A catalytic threonine is the most distinctive residue of this site on human ENPP4, an enzyme that cleaves nucleotides. The binder is a nanobody whose recognition loops are called CDR1, CDR2 and CDR3.

Target sequence: LPPKLLLVSFDGFRADYLKNYEFPHLQNFIKEGVLVEHVKNVFITKTFPNHYSIVTGLYEESHGIVANSMYDAVTKKHFSDSNDKDPFWWNEAVPIWVTNQLQENRSSAAAMWPGTDVPIHDTISSYFMNYNSSVSFEERLNNITMWLNNSNPPVTFATLYWEEPDASGHKYGPEDKENMSRVLKKIDDLIGDLVQRLKMLGLWENLNVIITSDHGMTQCSQDRLINLDSCIDHSYYTLIDLSPVAAILPKINRTEVYNKLKNCSPHMNVYLKEDIPNRFYYQHNDRIQPIILVADEGWTIVLNESSQKLGDHGYDNSLPSMHPFLAAHGPAFHKGYKHSTINIVDIYPMMCHILGLKPHPNNGTFGHTKCLLVDQWCI

Starting nanobody: QVQLVESGGGLVQPGGSLRLSCVASGFTFSGSDYYAIGWFRQAPGKEREGLSSISGSSGGSTSYSDSVKGRFTISRDNAKNTVYLQMNSLKPEDTAVYYCAAGEYIRGSEYFTYDYWGQGTQVTVSS

Here is the predicted structure of the unmutated complex.
């Protein structure tokens, strides 16, 4: 019997929500499985880059999805959250669902995971949904479970993506206890529904399930704005991405643009591309612009004096507020085991091991996750 | 199909008040954290200006631009799928076409995208 894996992401699920709110269903899932309390994600701590890092095991500079907004100067192509379908952007890596379904007698299924509605290396997930944020969690779950249960060749790898708590984190901020408590309770109910559905369909006993996220969330404020228009005229650069990591393509001499920006705010670091800290692994791709601006936690880079968001992410990946968690349950995983930290790129080689796939070259370290697995010696 | 219809505009003297309504159809406003209703205005020859927003959640987070904070109040009636803008202490510079717009969150977006717009209602503040 081929091993099966369901990978679930709840976008923007900050690791410390687990200790600050009640999750009876998720805690029961963890009790019978494993927990990784902090997942160190990749810089920048944004949705598209981190979802692709999970499924490729690569840093952003290596897989080419370096932000939620990108520009390629050679082809003059633009990437955004509403313009993400060109295979050009995705083809610098091979995601696990492609590798999986190219195996004999295997299929992959996807419900909204970033990139799964795009043909990558001329291969699209065997079963997928075109992205549509209006599709309920229940409908996404119905499609995934139907495909896991009724497909030939069988679906052995499936992904499921949900937009919360990220959407609410942006809208309310993580410090809004009343609204975040309501949102997180709803998410816990969805996890309960997921587990119950898998049990009712007879899938639970032989399916490995990973519940994780791409990043956390930090509180923003109208008192913490960095106004770029105060520092530099728009005519000197093209703005590729704005906050909290601005991507600046100079229209004049790069050094002149840098000099105008370097003292703009004490709450913002300004980097020439070659000076980006090595620990970010965020330098060696042409999609990374010649100058980036990195706001301090909780600060928002704006072009005018206001912002409508109350929470944000994208900051330095060393910040605990940017870290998600990982929980897992299934025949491959120990029961009742807690682990402190892994890197998000470590998830890929672990998943390849569970599925019996040969991983492509990647940045993950299998040894970091082997203690989660029943078939490994944890020494 | 999502539709938004504004009403309640008209002529008013400086210092007066008006209440605008925005009736939504084609989605259930309440109970969805993805949907928000915003009020915007556009005076002749000027750029469209965001004024206020309210989320669809039961707690209903609100925001206001500095130009209207303290004078305008956004509210909603979930039973009628309607959002209101109470405008007090009106000034001649508040003269504009007022629009409501609805937005939903798209994965990876840092902003609500206001994809659905009403046709607008005229507000004129003059002696």
């Amino acid at each position: 019997l081929p091993p099966k894996l369901l990978l679930v992401s709840f976008d923007g699920f900050r690791a410390d929500y687990l200790k600050n709110y009640e999750f009876p269903h998720l805690q029961n899932f963890i009790k019978e499985g494993v927990l990784v309390e902090h997942v160190k994600n990749v810089f920048i701590t944004k949705t598209f880059p981190n979802h692709y890092s999970i499924v490729t095991g690569l840093y952003e500079e290596s897989h080419g999805i370096v932000a939620n907004s990108m520009y390629d100067a050679v082809t003059k192509k633009h990437f955004s959250d509403s313009n993400d379908k060109d295979p050009f952007w995705w083809n610098e890596a091979v995601p696990i669902w492609v590798t999986n379904q190219l195996q004999e007698n295997r299929s992959s299924a996807a419900a909204m995971w970033p990139g799964t509605d795009v043909p990558i290396h001329d291969t699209i997930s065997s079963y997928f949904m075109n992205y549509n944020s209006s599709v309920s969690f229940e409908e996404r779950l119905n499609n995934i479970t139907m495909w896991l249960n009724n497909s030939n060749p069988p679906v052995t790898f499936a992904t499921l993506y949900w937009e919360e708590p990220d959407a609410s984190g942006h809208k309310y901020g993580p410090e809004d206890k009343e609204n975040m408590s309501r949102v997180l309770k709803k998410i816990d109910d969805l996890i309960g529904d997921l587990v119950q559905r898998l049990k009712m369909l007879g899938l639970w006993e032989n399916l490995n399930v990973i519940i994780t996220s791409d990043h956390g969330m930090t509180q923003c404020s109208q008192d913490r704005l960095i106004n770029l228009d105060s520092c530099i005229d728009h005519s000197y650069y093209t703005l590729i991405d704005l906050s909290p990591v601005a991507a600046i393509l100079p229209k004049i001499n790069r050094t002149e643009v840098y000099n105008k920006l370097k003292n703009c705010s004490p709450h913002m670091n300004v980097y020439l591309k070659e000076d980006i800290p090595n620990r970010f692994y965020y330098q060696h791709n042409d999609r990374i612009q010649p100058i980036i601006l990195v706001a301090d936690e909780g600060w928002t880079i704006v072009l005018n004096e206001s912002s409508q968001k109350l929470g944000d992410h994208g900051y330095d990946n060393s910040l605990p507020s940017m870290h998600p968690f990982l929980a897992a349950h299934g025949p491959a995983f120990h029961k009742g085991y807690k682990h402190s930290t892994i890197n998000i790129v470590d998830i890929y080689p672990m998943m390849c091991h569970i599925l019996g796939l040969k991983p492509h070259p990647n940045n993950g370290t299998f040894g970091h996750t082997k203690c989660l697995l029943v078939d490994q010696w944890c020494i | 199909q999502v539709q938004l219809v504004e009403s309640g505009g008209g002529l008013v003297q400086p210092g007066g008040s008006l209440r605008l309504s925005c009736v939504a159809s084609g989605f259930t406003f309440s109970g969805s954290d993805y949907y928000a209703i915003g009020w915007f205005r556009q005076a002749p020859g000027k750029e469209r200006e965001g004024l206020s927003s309210i989320s669809g959640s039961s707690g209903g987070s609100t925001s206001y631009s500095d130009s209207v904070k303290g004078r305008f109040t956004i509210s909603r009636d979930n039973a009628k799928n309607t959002v209101y803008l109470q405008m007090n202490s009106l000034k001649p510079e508040d003269t504009a076409v007022y629009y409501c717009a609805a937005g939903e969150y798209i994965r990876g977006s840092e902003y609500f995208t206001y994809d659905y717009w009403g046709q607008g209602t005229q507000v004129t503040v003059s002696s």

All structures are predicted, and the outcomes are computed from them rather than measured. Numbering runs sequentially along each chain, not by an antibody scheme. Each candidate makes changes to the baseline, the best nanobody so far. The first baseline is the starting sequence, which has no reliable placement on the target.

## Candidate 1

Q: What happens when CDR3 takes Glu110 to Gln and Phe112 to His?

A: The modelled interface stays equally poor. Removing a charge and making a ring more polar leaves the placement uncertain, and neither change is kept.

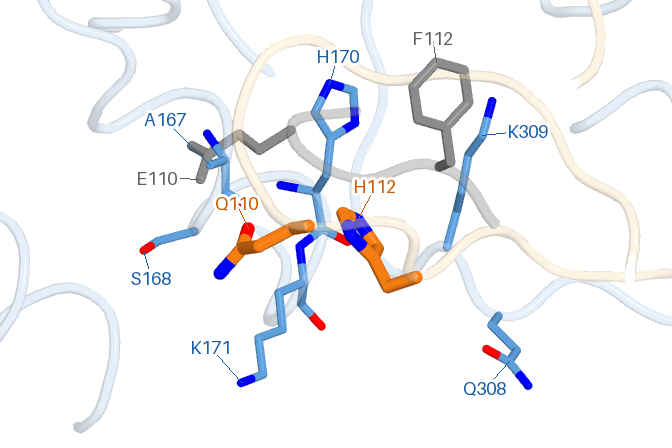
Glu110 to Gln and Phe112 to His (old side chains gray, new orange) near target His170, Lys171 and Lys309 (blue), with the old binder overlaid on the new pose. These views use one predicted model apiece and draw its polar contacts as dashes; the discussion ignores those that don't recur across predictions.

## Candidate 2

Q: How do Glu104 to Arg and Glu110 to Ser, both in CDR3, fare?

A: Again the modelled interface is no better. The loop becomes more positive without finding a dependable pose, so the baseline stands.

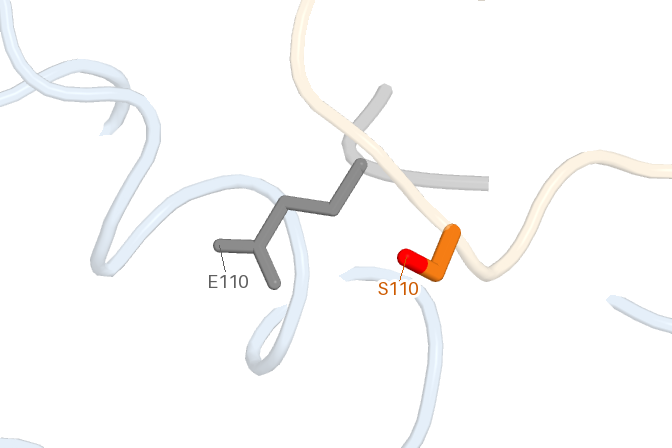
Glu110 to Ser, with the old binder overlaid on the new pose and no target residue close enough to draw.

## Candidate 3

Q: What follows from Tyr34 to Trp in CDR1, Ser61 to Tyr in CDR2 and Glu110 to Asp in CDR3?

A: The modelled interface remains just as poor. Added aromatic bulk and a shorter acid yield no trustworthy contacts, and the changes are dropped.

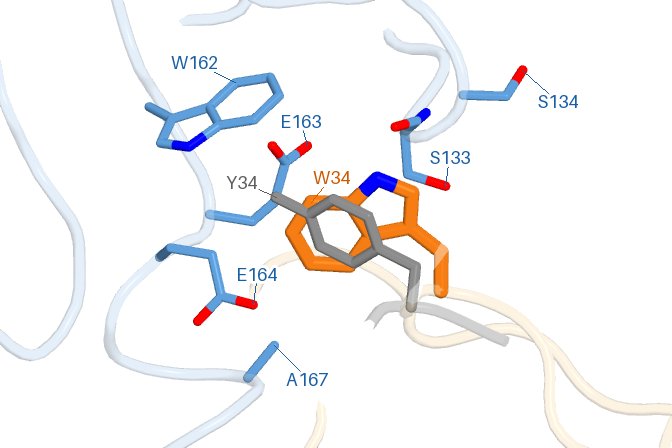
Tyr34 to Trp beside target Ser133, Trp162 and Glu163.

## Candidate 4

Q: What if Ser61 to Tyr and Glu110 to Asp come with Ser53 to Asp in CDR2?

A: The modelled interface improves, and all three changes enter the baseline. Comparison with candidate 3 suggests that gaining Asp53, retaining Tyr34 or both matter. The pose is still too uncertain for contacts to explain why.

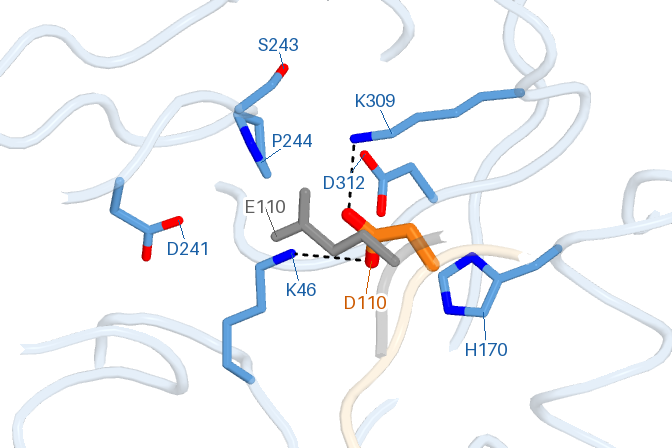
Glu110 to Asp near target Lys46, His170 and Asp312.

## Candidate 5

Q: What is the effect of Asp53 to Ser with Thr113 to Ser in CDR3?

A: The modelled interface deteriorates, so the baseline holds. This fits a useful acid at position 53, but position 113 also loses a methyl group, and neither design has a reliable pose.

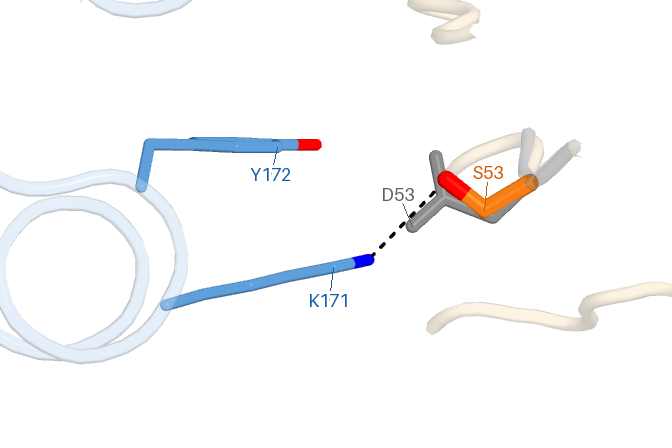
Asp53 to Ser near target Lys171 and Tyr172, with the old binder overlaid on the new pose.

## Candidate 6

Q: How does the baseline respond to Tyr34 to Phe in CDR1 and Gly59 to Glu in CDR2?

A: The modelled interface improves greatly, and both changes carry forward. A credible pose emerges, with Phe34 resting against target Ser133, Trp162, Glu163, Glu164 and Ala167. Glu59 forms a salt bridge to target Lys186, which glycine cannot do. Either the ring or the charge pair could settle the nanobody, as the changes arrive together.

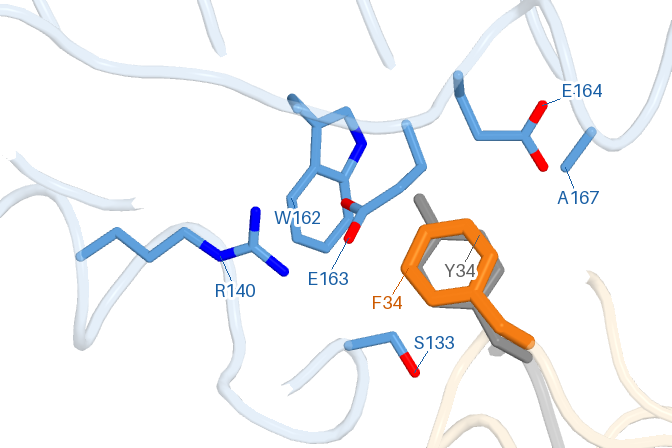
Tyr34 to Phe among target Ser133, Trp162, Glu163, Glu164 and Ala167.

## Candidate 7

Q: What comes of Phe34 to Tyr, Asp53 to Ser and Phe112 to Trp, one in each loop?

A: The modelled interface deteriorates sharply, and nothing is kept. In the baseline, target Lys171 pairs with binder Asp53 and lies against binder Phe112; here the pose becomes unreliable. Losing the salt bridge is a plausible cause, though the altered rings may contribute.

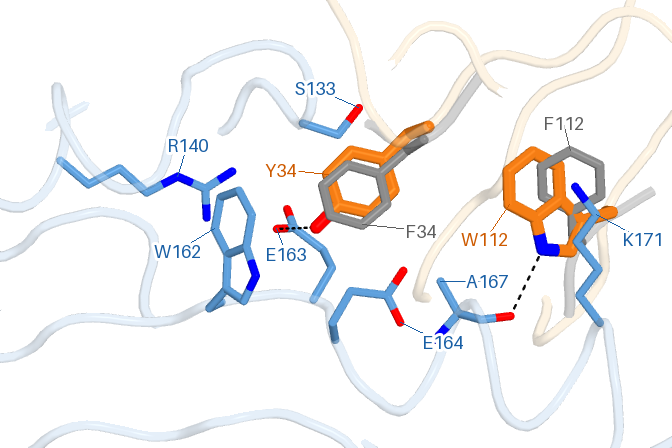
Phe34 to Tyr and Phe112 to Trp near target Trp162, Ala167 and Lys171.

## Candidate 8

Q: What about Phe34 to Val and Tyr61 to Trp, plus Ile106 to Arg and Gly108 to Met in CDR3?

A: The modelled interface is about the same, and the baseline stays. The smaller Val34 retains only target Ser133 and Glu163, position 61 moves from target Arg182 to Lys171, and position 106 still touches target Asp81. Met108 keeps glycine's backbone hydrogen bond to target Asn68, adds one to Asp81, and spreads over a patch including Phe48 and Phe79.

Elsewhere, binder Ser32, Tyr35 and Ser57 gain contacts, while Asp53 and Glu59 lose their salt bridges and Asp33 leaves target Trp162. Gains and losses appear to cancel.

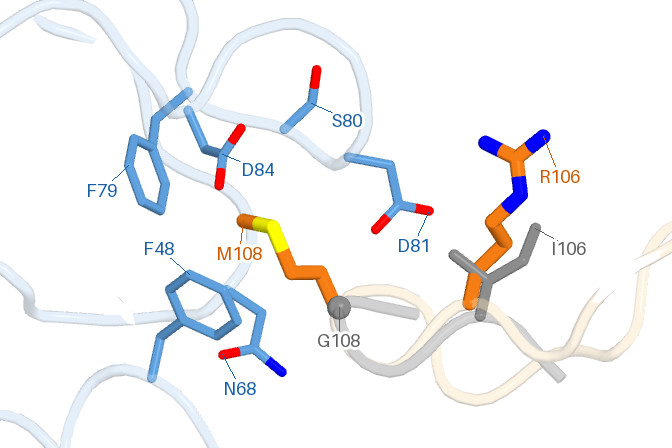
Gly108 to Met and Ile106 to Arg near target Phe48, Asn68, Phe79 and Asp81.

## Candidate 9

Q: Where do Phe34 to Arg, Asp53 to Ser and Glu59 to Gly lead?

A: The modelled interface deteriorates badly, and the candidate is discarded. No dependable pose survives. The acids pairing with target Lys171 and Lys186 are gone and a flexible cation replaces a packed ring, any of which could be responsible.

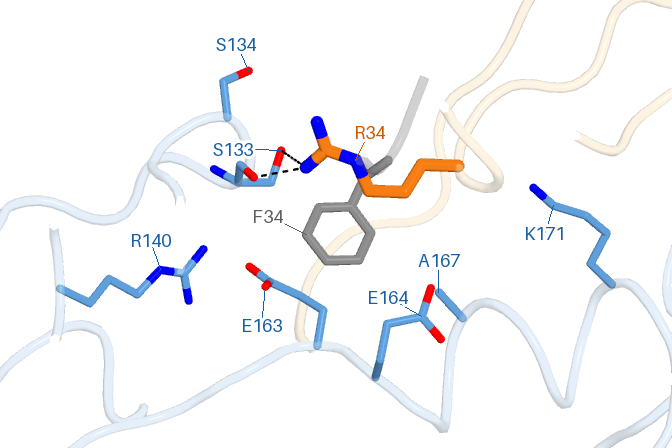
Phe34 to Arg near target Arg140, Glu163 and Glu164.

## Candidate 10

Q: And if Phe34 to Arg and Asp53 to Ser accompany Phe112 to Trp instead?

A: Once more the modelled interface deteriorates greatly, leaving the baseline in place. Retaining Glu59 does not preserve the pose. Every candidate reverting Asp53 to serine has lost ground, which implicates its pairing with target Lys171 without isolating it.

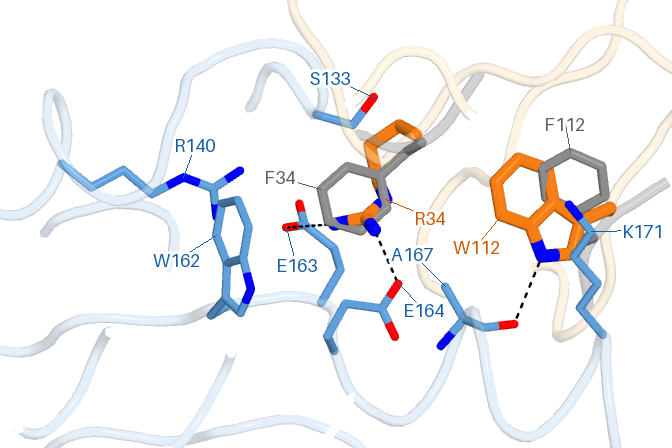
Phe34 to Arg and Phe112 to Trp near target Trp162, Ala167 and Lys171.

## Candidate 11

Q: What results from Phe34 to Tyr and Tyr61 to Phe, with Tyr111 to His and Phe112 to Trp in CDR3?

A: The modelled interface improves by a wide margin, making this the baseline. Tyr34 keeps the ring's packing and adds hydrogen bonds to target Trp162 and the backbone of Glu163 and Glu164. Phe61 extends from target Arg182 to Val183 and Lys186, whose hydrocarbon portions suit a nonpolar ring. Trp112 stays against target Lys171 and also meets Ala167, hydrogen bonding to its backbone. His111 only grazes target Lys309, where tyrosine made fuller contact.

Binder Tyr35, Thr62 and Glu104 gain contacts, while Ser109 and Asp110 lose hydrogen bonds to target Asp81 and Asn68, respectively. Candidate 7 also has Tyr34 and Trp112, so their value seems to depend on positions 53, 61 or 111.

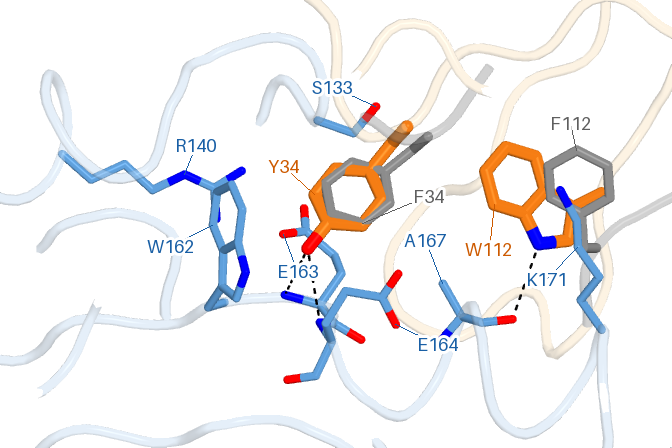
Phe34 to Tyr and Phe112 to Trp beside target Trp162, Glu163, Glu164, Ala167 and Lys171.

## Candidate 12

Q: How do Gly60 to Ser and Phe61 to Tyr in CDR2 fare with His111 to Glu?

A: The modelled interface deteriorates steeply, and none is adopted. Tyr61 keeps target Arg182 but loses Val183 and Lys186, perhaps because its hydroxyl suits that surface poorly. Position 60 has no lasting contact either way, although serine could restrict the loop. Glu111 settles against target Lys309, and CDR1 contacts rearrange, so the cause remains unresolved.

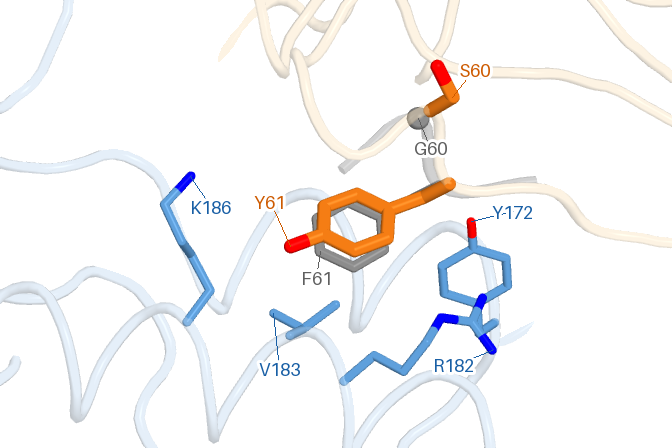
Phe61 to Tyr and Gly60 to Ser near target Tyr172, Arg182, Val183 and Lys186.

## Candidate 13

Q: What do Tyr35 to Ser in CDR1 and Asp53 to Thr in CDR2 do?

A: The modelled interface deteriorates greatly, and both are rejected. Ser35 loses the ring's contact with target Ser134, and Thr53 offers target Lys171 a neutral hydrogen bond in place of a salt bridge. Binder Phe61, Thr62 and Glu104 also shed contacts. Either change could account for the loss.

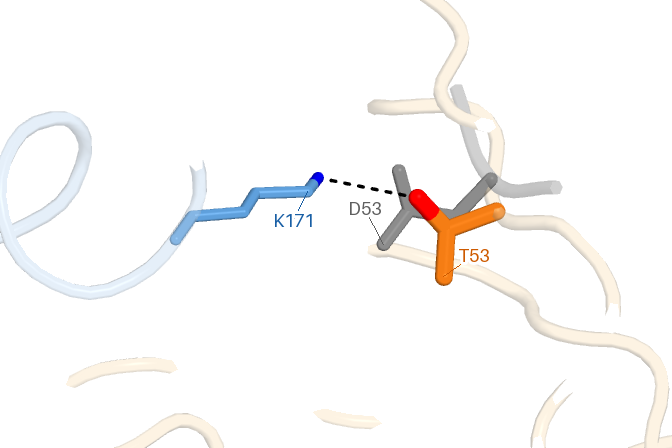
Asp53 to Thr beside target Lys171.

## Candidate 14

Q: What does Tyr35 to Ser do alone?

A: The modelled interface again deteriorates greatly, so Tyr35 stays. Serine scarcely reaches target Ser134. Binder Thr62 and Glu104 lose hydrogen bonds to target Tyr172 and Ser133, and binder Tyr105 stops leaning on target Asp166, suggesting that the ring at 35 braces neighbouring loops. Because this change suffices for a large loss, candidate 13 says little about Thr53.

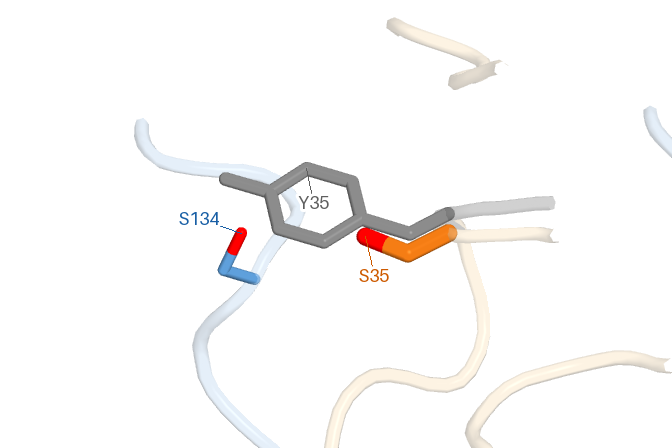
Tyr35 to Ser beside target Ser134.

## Candidate 15

Q: What is the effect of Tyr105 to Phe in CDR3?

A: The modelled interface deteriorates sharply, and the baseline is retained. Tyr105 hydrogen bonds to target Asp166 and, through its backbone, to Ser133, while lying against Glu163, Asp166, Ala167 and His170. Phenylalanine keeps only Ala167 and His170, and a new contact between binder Ser32 and target Ser134 does not compensate. The hydroxyl, the only group removed, probably anchors the ring.

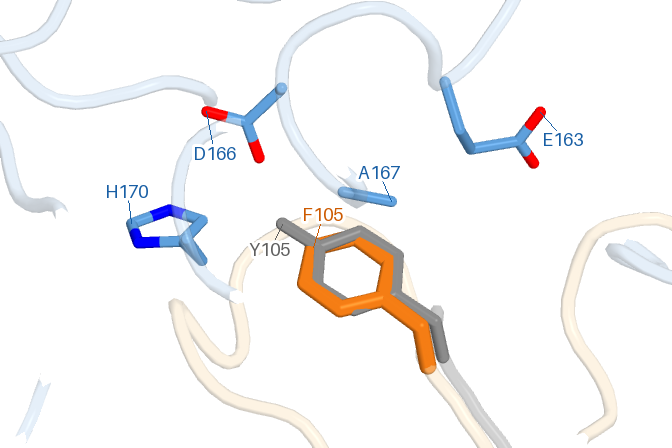
Tyr105 to Phe among target Glu163, Asp166, Ala167 and His170.

## What the target wants

The best design is candidate 11, whose confidently predicted interface is far better than the start's: QVQLVESGGGLVQPGGSLRLSCVASGFTFSGSDYYAIGWFRQAPGKEREGLSDISGSSEGFTSYSDSVKGRFTISRDNAKNTVYLQMNSLKPEDTAVYYCAAGEYIRGSDHWTYDYWGQGTQVTVSS

It carries Ser53 to Asp, Gly59 to Glu, Ser61 to Phe, Glu110 to Asp, Tyr111 to His and Phe112 to Trp.

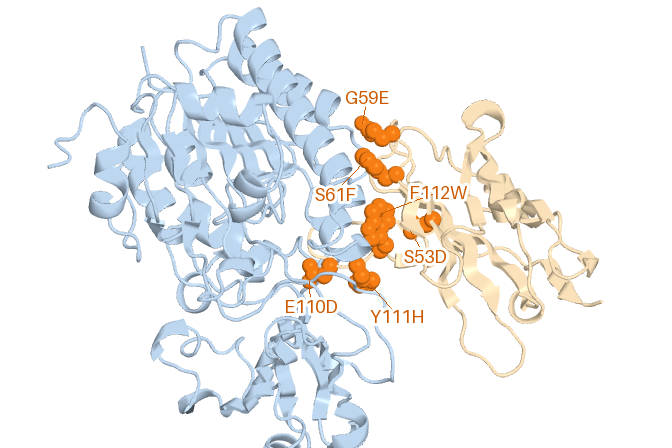
The final complex, with the target pale blue, the binder pale orange and side chains that differ from the start as orange spheres.

The predictions most clearly favor tyrosine at binder positions 35 and 105, each tested alone: a ring against target Ser134 and a hydroxyl for target Asp166. With support only from combined changes, they favor Tyr34 beside target Trp162, a nonpolar Phe61 against target Val183, Trp112 over target Ala167, and acids at 53 and 59 facing target Lys171 and Lys186.

Binder Arg107, never varied, bridges to target Asp84 amid aromatic residues. Binder Asp110 engages target Lys46, His170 and His313, despite the nearby like charges of Asp166 and Asp312.

The predictions disfavor shrinking position 35 to serine, removing the hydroxyl at 105, and combinations that strip the acid from 53 or put arginine at 34.